The target is an NmrA-like domain-containing protein from the Bacteroidota/Chlorobiota group.

Target sequence: MILITGANGHLGGATIDFLLKKNPNSKIKALVRAEEKGKDFKAKGVELAIGDYLNYDSLVNAFKGVETFLLVSSSTMGDRHAQHANAIKAAKQNGVKHIVYTSVLGGNPNSKFSAGIDHYKTEEDIKNSGIAYTIMRNTYYADFLPDIIGNALESGAIYYSSGNAKINFAARINMAEANAVVLSDITNHQNKIYEITSGSKYTFDEIAGMLSEITGKQIKYVDIPVEALKENIIKFGMPKEVAELMGSIAESMKAGEFDFIDPTLEKLLGRKPVDLKDFLLNVYKK

Starting minibinder: MKSLEERLEEENKEFLQYLKMYIDMVQDESGDLDSPEVVKTISRAFGNNPEKAKEVVEDYKKEQQ

A model of the two together, with the target as the first chain:
């Protein structure tokens, strides 16, 4: 029995779909907050566990009969490290044999990315748990790039704060498939730390150039100070903690924390990952 | 010089960009767009209006279809 957390999210949901594609008889339990959120999973033959990270007893119950557990990280606001620690403790209490964890590239205890520090602490909790593990240190998802690009097709500019750093963007769908590859063959992935990247890295100047070519428009990159980015987010009414999170993402890119290429994703997939230009072409070509 | 209306429209688009980025991150991780923490965060962007936050979430879900 494989338990998937974050099952109603894009990453967890796609991981379930890949597991079923690889083996329709996979024994999968999806963690959902309420039964009505699991209707599509039940239709696929996936078992439900009702619970959440803030209810320890619900987690202990969810882990009954579970051998392997995918911990999809929470990177939004709140007490993420404590929530992950609850899940690890409940998994250990139920005799779970293996944890697959969606972490972030580099495993940096001094990461500029605010969630990166919580990822580091969660990795340490997993290593100290005595449970076998596979840590998937994912690079930044290409799927969030349209949010950063924003209205650049109208305004003529991408305004962001990555400086001249190169960033490795990878498609979320490739990350989900890699999770399923590991989960379906878990004995070959024990106590592994994987750096999960696409085969290419680019500056935002280069990304603006790709967008210009794809759309036929003149789009440039305008680098602004991180503090200006955060001030604009606050000015527009977003809470300070959201502005700090968004600023920390840009600052981590500027610091070079995503300036890396590793062959592991390609090896897990058995083919080249989605290229960023092809990803952008699919999103912006009309 | 930009008109007042043009400046207000540009500011509104930037606001919508950051709000959407936050919601996309929640959808990626958990998909629990109706959780108390998420609704509270969105509502603060609309003067602590939880009914407006629910409307935004519903509109977002329609766009994902």
């Amino acid at each position: 029995m494989i338990l998937i957390t974050g099952a109603n999210g894009h990453l967890g949901g796609a991981t379930i779909d890949f597991l079923l594609k690889k083996n329709p008889n996979s024994k999968i339990k999806a963690l959902v907050r309420a039964e009505e959120k699991g209707k599509d999973f039940k239709a696929k033959g996936v078992e439900l566990a009702i619970g959440d990270y803030l209810n320890y007893d619900s987690l202990v119950n969810a882990f009954k009969g579970v051998e392997t557990f995918l911990l999809v990280s929470s990177s939004t606001m709140g007490d993420r490290h404590a929530q992950h620690a609850n899940a690890i403790k409940a998994a250990k209490q139920n005799g779970v044999k293996h944890i697959v964890y969606t972490s972030v590239l580099g495993g940096n205890p001094n990461s500029k990315f605010s969630a990166g520090i919580d990822h580091y602490k969660t990795e340490e909790d997993i290593k100290n748990s005595g449970i076998a593990y596979t840590i998937m240190r994912n690079t930044y998802y290409a799927d969030f790039l349209p949010d950063i690009i924003g209205n650049a097709l109208e305004s003529g500019a991408i305004y962001y704060s990555s400086g001249n750093a190169k960033i490795n963007f990878a498609a979320r769908i490739n990350m989900a498939e890699a999770n399923a590859v590991v989960l379906s063959d878990i004995t070959n992935h024990q106590n592994k730390i994987y750096e999960i990247t696409s085969g290419s890295k680019y500056t935002f100047d280069e990304i603006a150039g790709m967008l210009s070519e794809i759309t036929g428009k003149q789009i440039k990159y305008v680098d602004i100070p991180v503090e200006a980015l955060k001030e604009n987010i606050i000015k527009f009414g977003m809470p300070k903690e959201v502005a700090e999170l968004m600023g920390s993402i840009a600052e981590s890119m500027k610091a070079g924390e995503f300036d890396f290429i590793d062959p592991t994703l390609e090896k897990l997939l058995g083919r080249k990952p989605v290229d960023l230009k092809d990803f952008l072409l699919n999103v912006y070509k009309k | 010089m930009k008109s007042l209306e043009e400046r207000l429209e540009e500011e509104n688009k930037e606001f919508l960009q950051y709000l959407k980025m936050y919601i996309d991150m929640v959808q990626d991780e958990s998909g629990d767009l109706d959780s108390p923490e998420v609704v509270k965060t969105i509502s603060r962007a609309f003067g602590n209006n939880p009914e407006k936050a629910k409307e935004v979430v519903e509109d977002y879900k329609k766009e994902q279809q």

All structures and changes in binding described here are predictions, not measurements.

Round 1 makes L19I+S35G in the binder. L19, in helix 1, rests against target M238, while loop residue S35 grazes target R33. Computed binding goes down. Both replacements keep these contacts, but binder E29 and E37 each lose a hydrogen bond. Isoleucine's branching or glycine's flexibility may unsettle the fit.

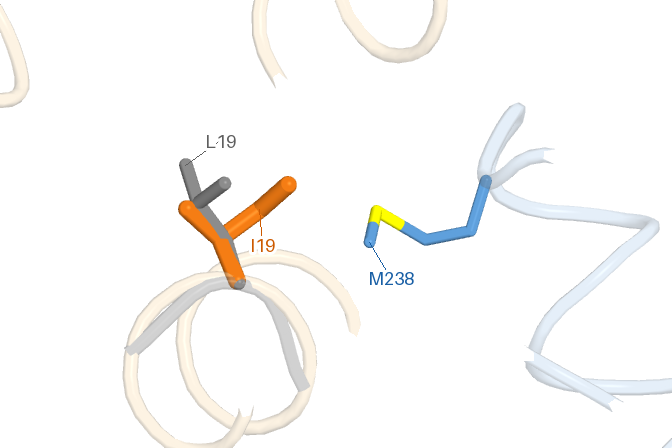
L19I beside target M238, with the old side chain gray, the new one orange and the target blue. Only one of the repeated predictions is pictured each time, with dashes for its possible hydrogen bonds; the text follows the consensus of the predictions, so the two can differ.

Round 2 tries V26T+D28S, late in helix 1. V26 touches target T76. D28 makes backbone hydrogen bonds with target H10 and L11, lies against Y141 and F144, and forms a salt bridge with R172. The pair outperforms the start in silico and becomes the working design. S28 keeps those partners, now hydrogen-bonding to R172, while T26 only brushes target S75. A small neutral residue may be easier than a carboxylate to bury beside aromatic rings.

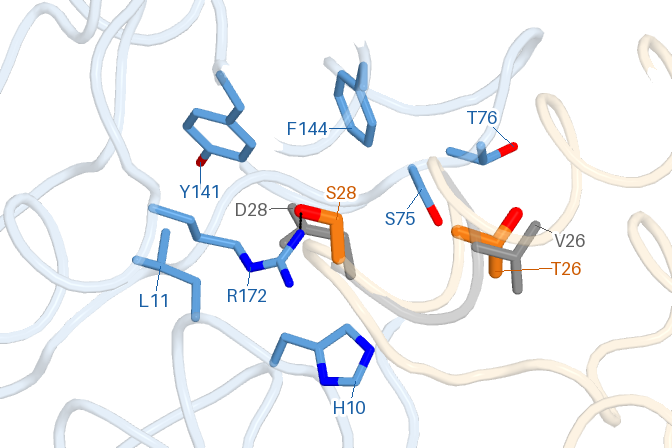
D28S+V26T with target H10, L11, T76, Y141, F144 and R172.

Round 3 brings Y22L+D32N. Y22, in helix 1, contacts target M77 and V242, and D32, in the loop, pairs with target R33. Computed binding falls. L22 touches target M238 instead, and neutral N32 loses the salt bridge. Either the missing ring or the missing charge could be responsible.

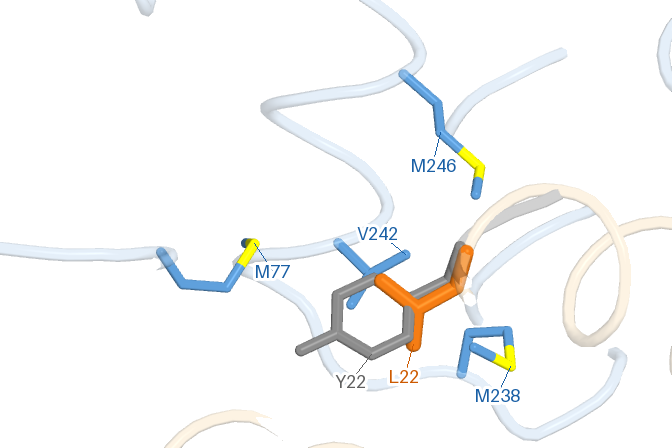
Y22L with target M77, M238, V242 and M246.

Round 4 combines E11A+Y22H+D24E in helix 1. E11 leans on target F236, Y22 on M77 and V242, and D24 on the similarly charged D147. This variant underperforms badly in silico. Its placement on the target is too uncertain for contacts to explain why.

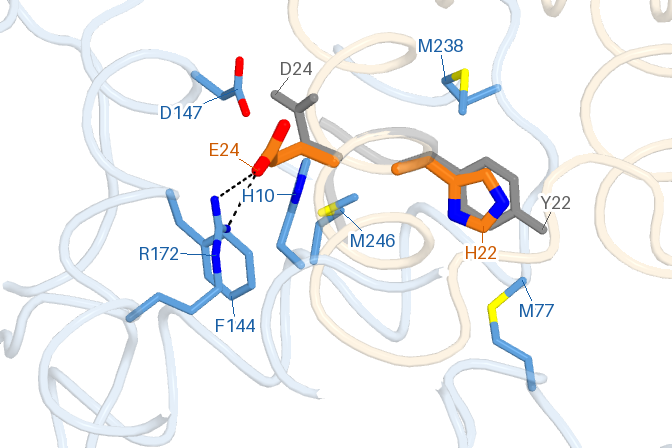
D24E+Y22H with target M77, F144, D147 and M238.

Round 5 tests E14M+Q27L, also in helix 1. E14 touches target F236. Q27 lies against target H10 and hydrogen-bonds to the backbones of N8 and H10. Computed binding holds about level, so the working design stays. M14 still meets F236, and L27 keeps only the bond between backbones at H10. The N8 bond appears dispensable, unless methionine compensates.

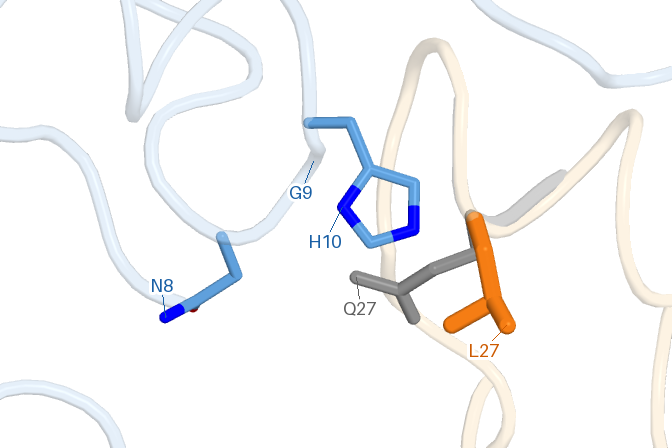
Q27L with target N8, G9 and H10.

Round 6 is Q27E+E37A. Q27 sits at target N8 and H10, while E37, in helix 2, hydrogen-bonds to target T76 and the M77 backbone. Computed binding drops. E27 retains only the H10 backbone bond, and A37 loses both hydrogen bonds. Since leucine was tolerated at 27, any cost there more likely comes from the added charge than from losing N8.

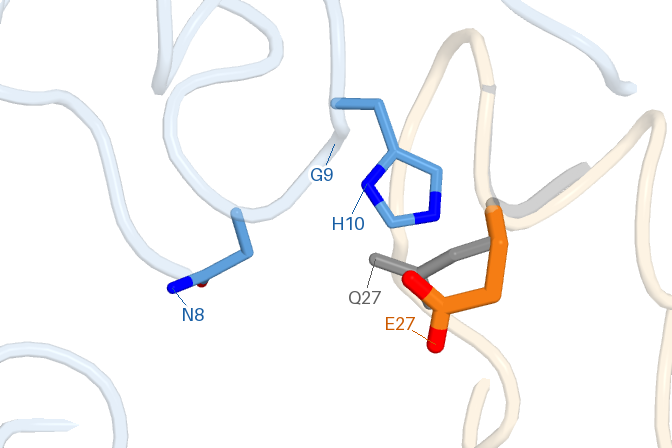
Q27E with target N8, G9 and H10.

Round 7 makes Q27E+S30T, changing the glutamine at target N8 and H10 and a loop serine hydrogen-bonded to target S75. The pair underperforms in silico. E27 again loses N8, T30 trades S75 for a backbone bond with target G9, and binder S28 leaves target Y141. Recurrence makes Q27E the suspect, though it is not isolated.

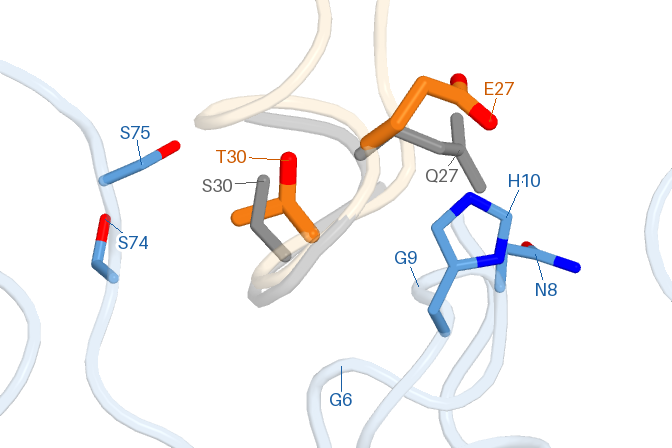
S30T+Q27E with target N8, G9, H10, S74 and S75.

Round 8 joins Y22F+Q27E+E29G. Y22 contacts target M77 and V242, Q27 contacts N8 and H10, and E29, ending helix 1, hydrogen-bonds to target Y141. Computed binding goes down. F22 keeps both partners, but G29 loses the Y141 bond and binder S28 loses its backbone bonds to target H10 and L11. Glycine may loosen the helix end, and Q27E is again present.

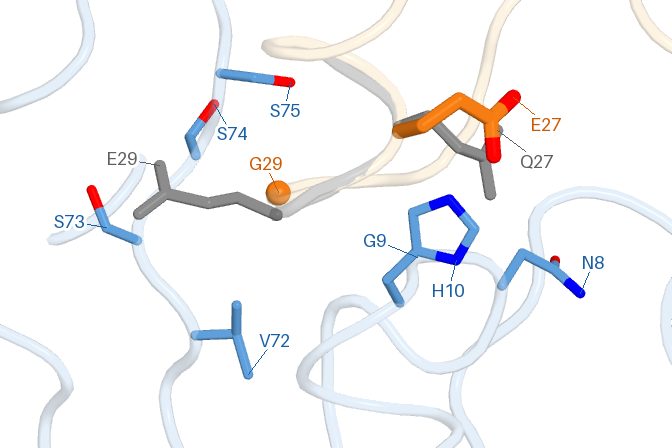
E29G+Q27E with target N8, H10, S73, S74 and S75.

Round 9 tries F15N+L19F+D32N. In helix 1, F15 covers target F236, G237 and M238, and L19 touches M238. D32 pairs with target R33. In silico, the trio underperforms the working design. N15 reaches only F236, F19 meets F236 and M238, and the R33 salt bridge disappears. A ring at 19 apparently cannot offset the losses at 15 and 32.

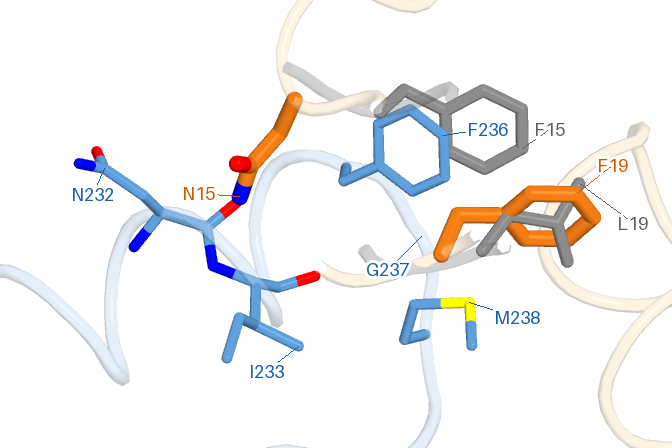
F15N+L19F with target F236, G237 and M238.

Round 10 introduces Y22F+R44E. Y22 lies against target M77 and V242, while R44, in helix 2, touches target P239 and forms a salt bridge with E241. Computed binding goes up, and both edits are carried forward. F22 contacts V242, while E44 faces the like charge of E241, so the contacts do not explain the gain. Shedding a hydroxyl may suit this hydrophobic patch, an advantage the other edits could have masked in round 8.

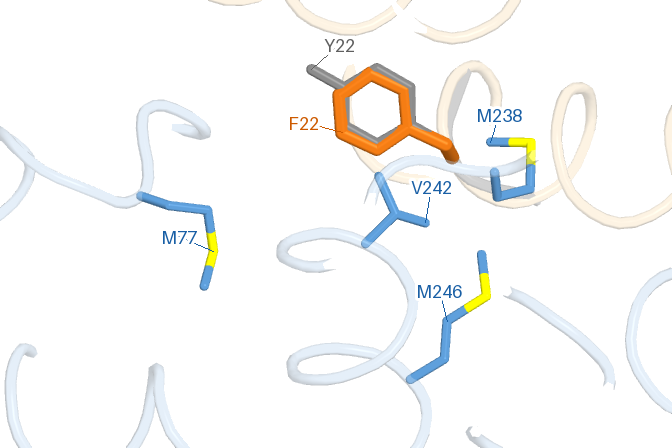
Y22F with target M77, M238, V242 and M246.

Round 11 makes Q17Y+G31Y. Q17, in helix 1, touches target G150, and loop residue G31 skims target N8 and G9. Computed binding falls steeply. Y17 contacts target D147 and G150, and Y31 meets S75, but binder K13 loses its salt bridge with target E154, and binder S30 its backbone bond with G9. The bulky rings may displace neighbors, or the loop may need glycine's flexibility.

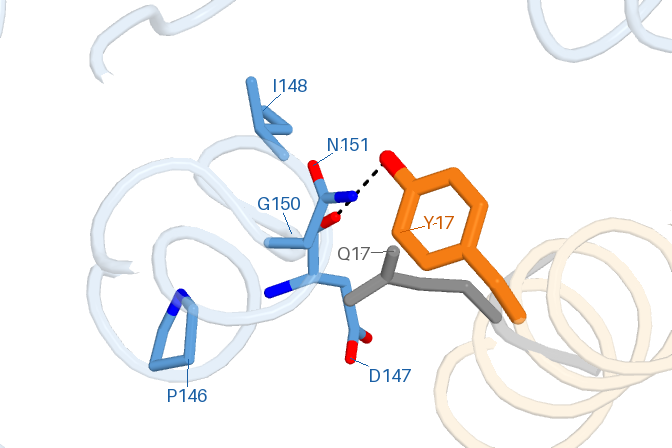
Q17Y with target D147, I148, G150 and N151.

Round 12 combines F15Y+K20G+Q27N in helix 1. F15 spans target F236 through M238, K20 pairs with target D147, and Q27 meets N8 and H10. The variant underperforms by a wide margin in silico. Y15 keeps only F236, G20 loses the salt bridge, and N27 hydrogen-bonds to H10 but not N8. Reduced hydrophobic contact and a glycine within the helix are both plausible costs.

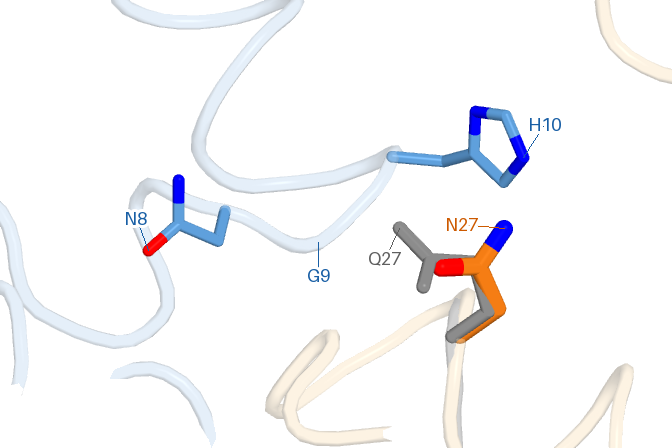
Q27N with target N8, G9 and H10.

Round 13 tests E14M+M21Q+E44K. E14 touches target F236, M21 in helix 1 contacts target D147, I148 and M246, and E44 sits near target E241. These edits outperform the working design in silico and are adopted. M14 stays on F236, Q21 keeps D147 and M246, and K44 restores the P239 contact and E241 salt bridge. Methionine may suit the aromatic ring, glutamine the polar D147 and lysine the acidic E241, but their shares cannot be separated.

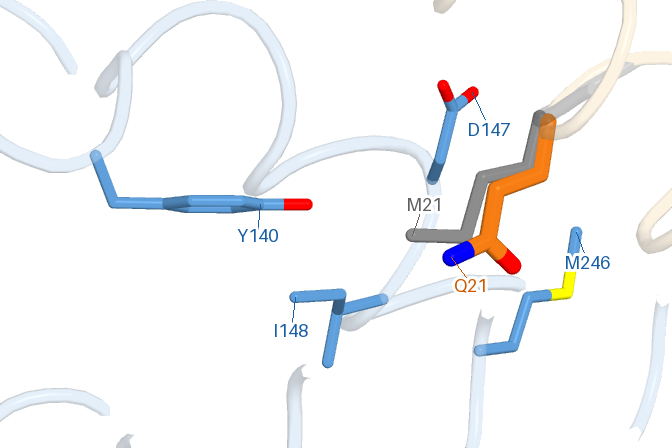
M21Q with target Y140, D147, I148 and M246.

Round 14 is F15D+D24Y. F15 covers target F236 through M238, and D24 abuts target D147. Computed binding goes down sharply. D15 retains only F236. Y24 contacts target D143 and F144 and hydrogen-bonds to R172, but binder K20 loses its D147 salt bridge. As with asparagine and tyrosine, added polarity at 15 likely suits this patch poorly, and bulk at 24 may also hurt.

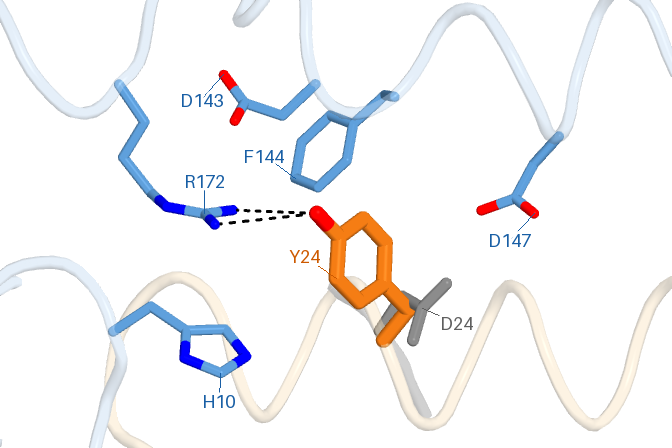
D24Y with target D143, F144, D147 and R172.

Round 15 makes T26V+S35A+K44E. T26 now hydrogen-bonds to target T76, S35 grazes target R33 and S75, and K44 pairs with target E241. Computed binding is essentially unchanged, and the edits are not kept. V26 loses its bond, A35 still skims R33, and E44 faces a like charge. The salt bridge at 44 therefore seems to matter little, pointing to the helix 1 edits in round 13.

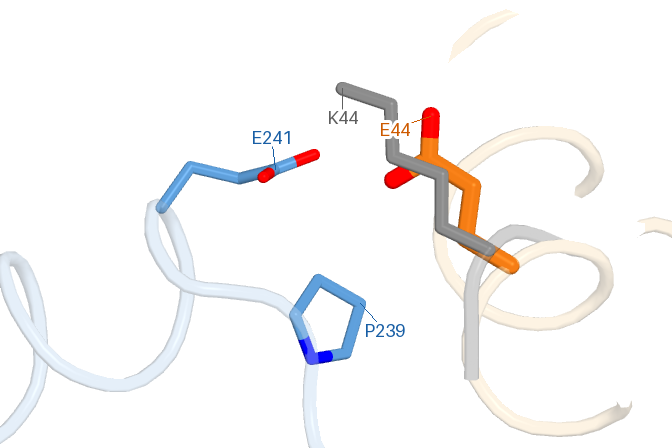
K44E with target P239 and E241.

Round 16 pairs T26V+S30T. T26 hydrogen-bonds to target T76, and S30 touches target S74. The variant ties the working design in silico and is set aside. V26 has no lasting contact, while T30 keeps S74 and adds a backbone bond to target G9. Tolerance of both edits suggests that D28S drove the gain in round 2 and Q27E the loss in round 7.

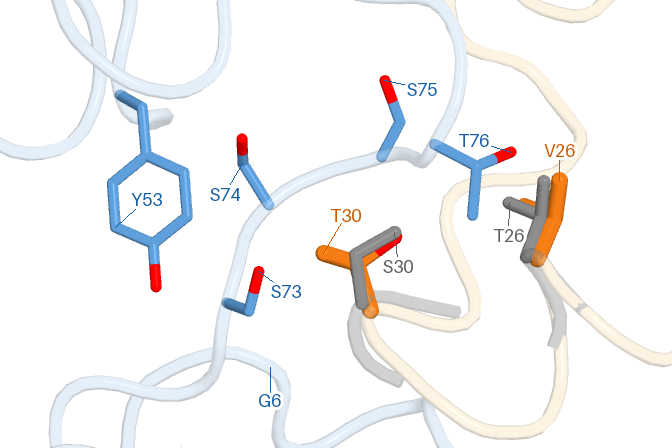
S30T+T26V with target G6, S73, S74, S75 and T76.

The best design comes from round 13. It carries E14M+M21Q+Y22F+V26T+D28S+R44K and far outperforms the start in silico, with a confidently predicted interface.

Final sequence: MKSLEERLEEENKMFLQYLKQFIDMTQSESGDLDSPEVVKTISKAFGNNPEKAKEVVEDYKKEQQ

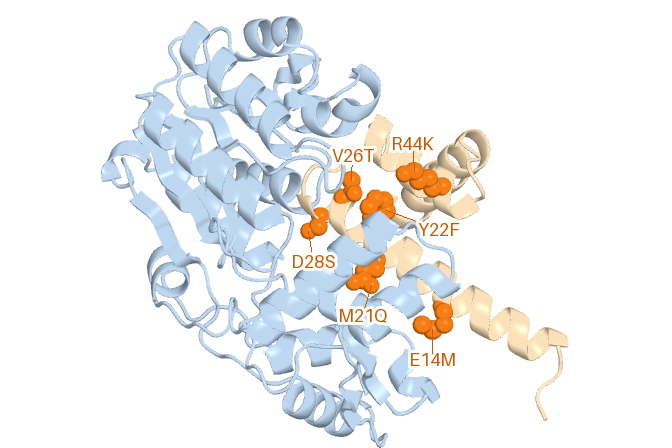
The final complex, with the target pale blue, the binder pale orange and side chains that differ from the start as orange spheres.

The predictions favor an interface carried by helix 1, although edits always came in groups, so individual preferences remain inferences. Binder M14, F15, Y18 and L19 supply hydrophobic cover for the target patch around F236 and M238. F22 meets target M77 and V242, and M25, never varied, meets F144, L245 and I249. Polar partners complete the fit: binder K20 and Q21 at target D147, a neutral residue at 27 beside H10, a small serine at 28 beside R172, and D32 opposite R33. Binder positions 26, 30 and 44 appear tolerant.

Going by computed binding, avoid polar replacements for binder F15, leucine or histidine at 22, larger residues at 24, glutamate at 27 and loss of charge at 32. New glycines at 20, 29 or 35 and tyrosines at 17 and 31 also appear only in designs predicted to bind less well.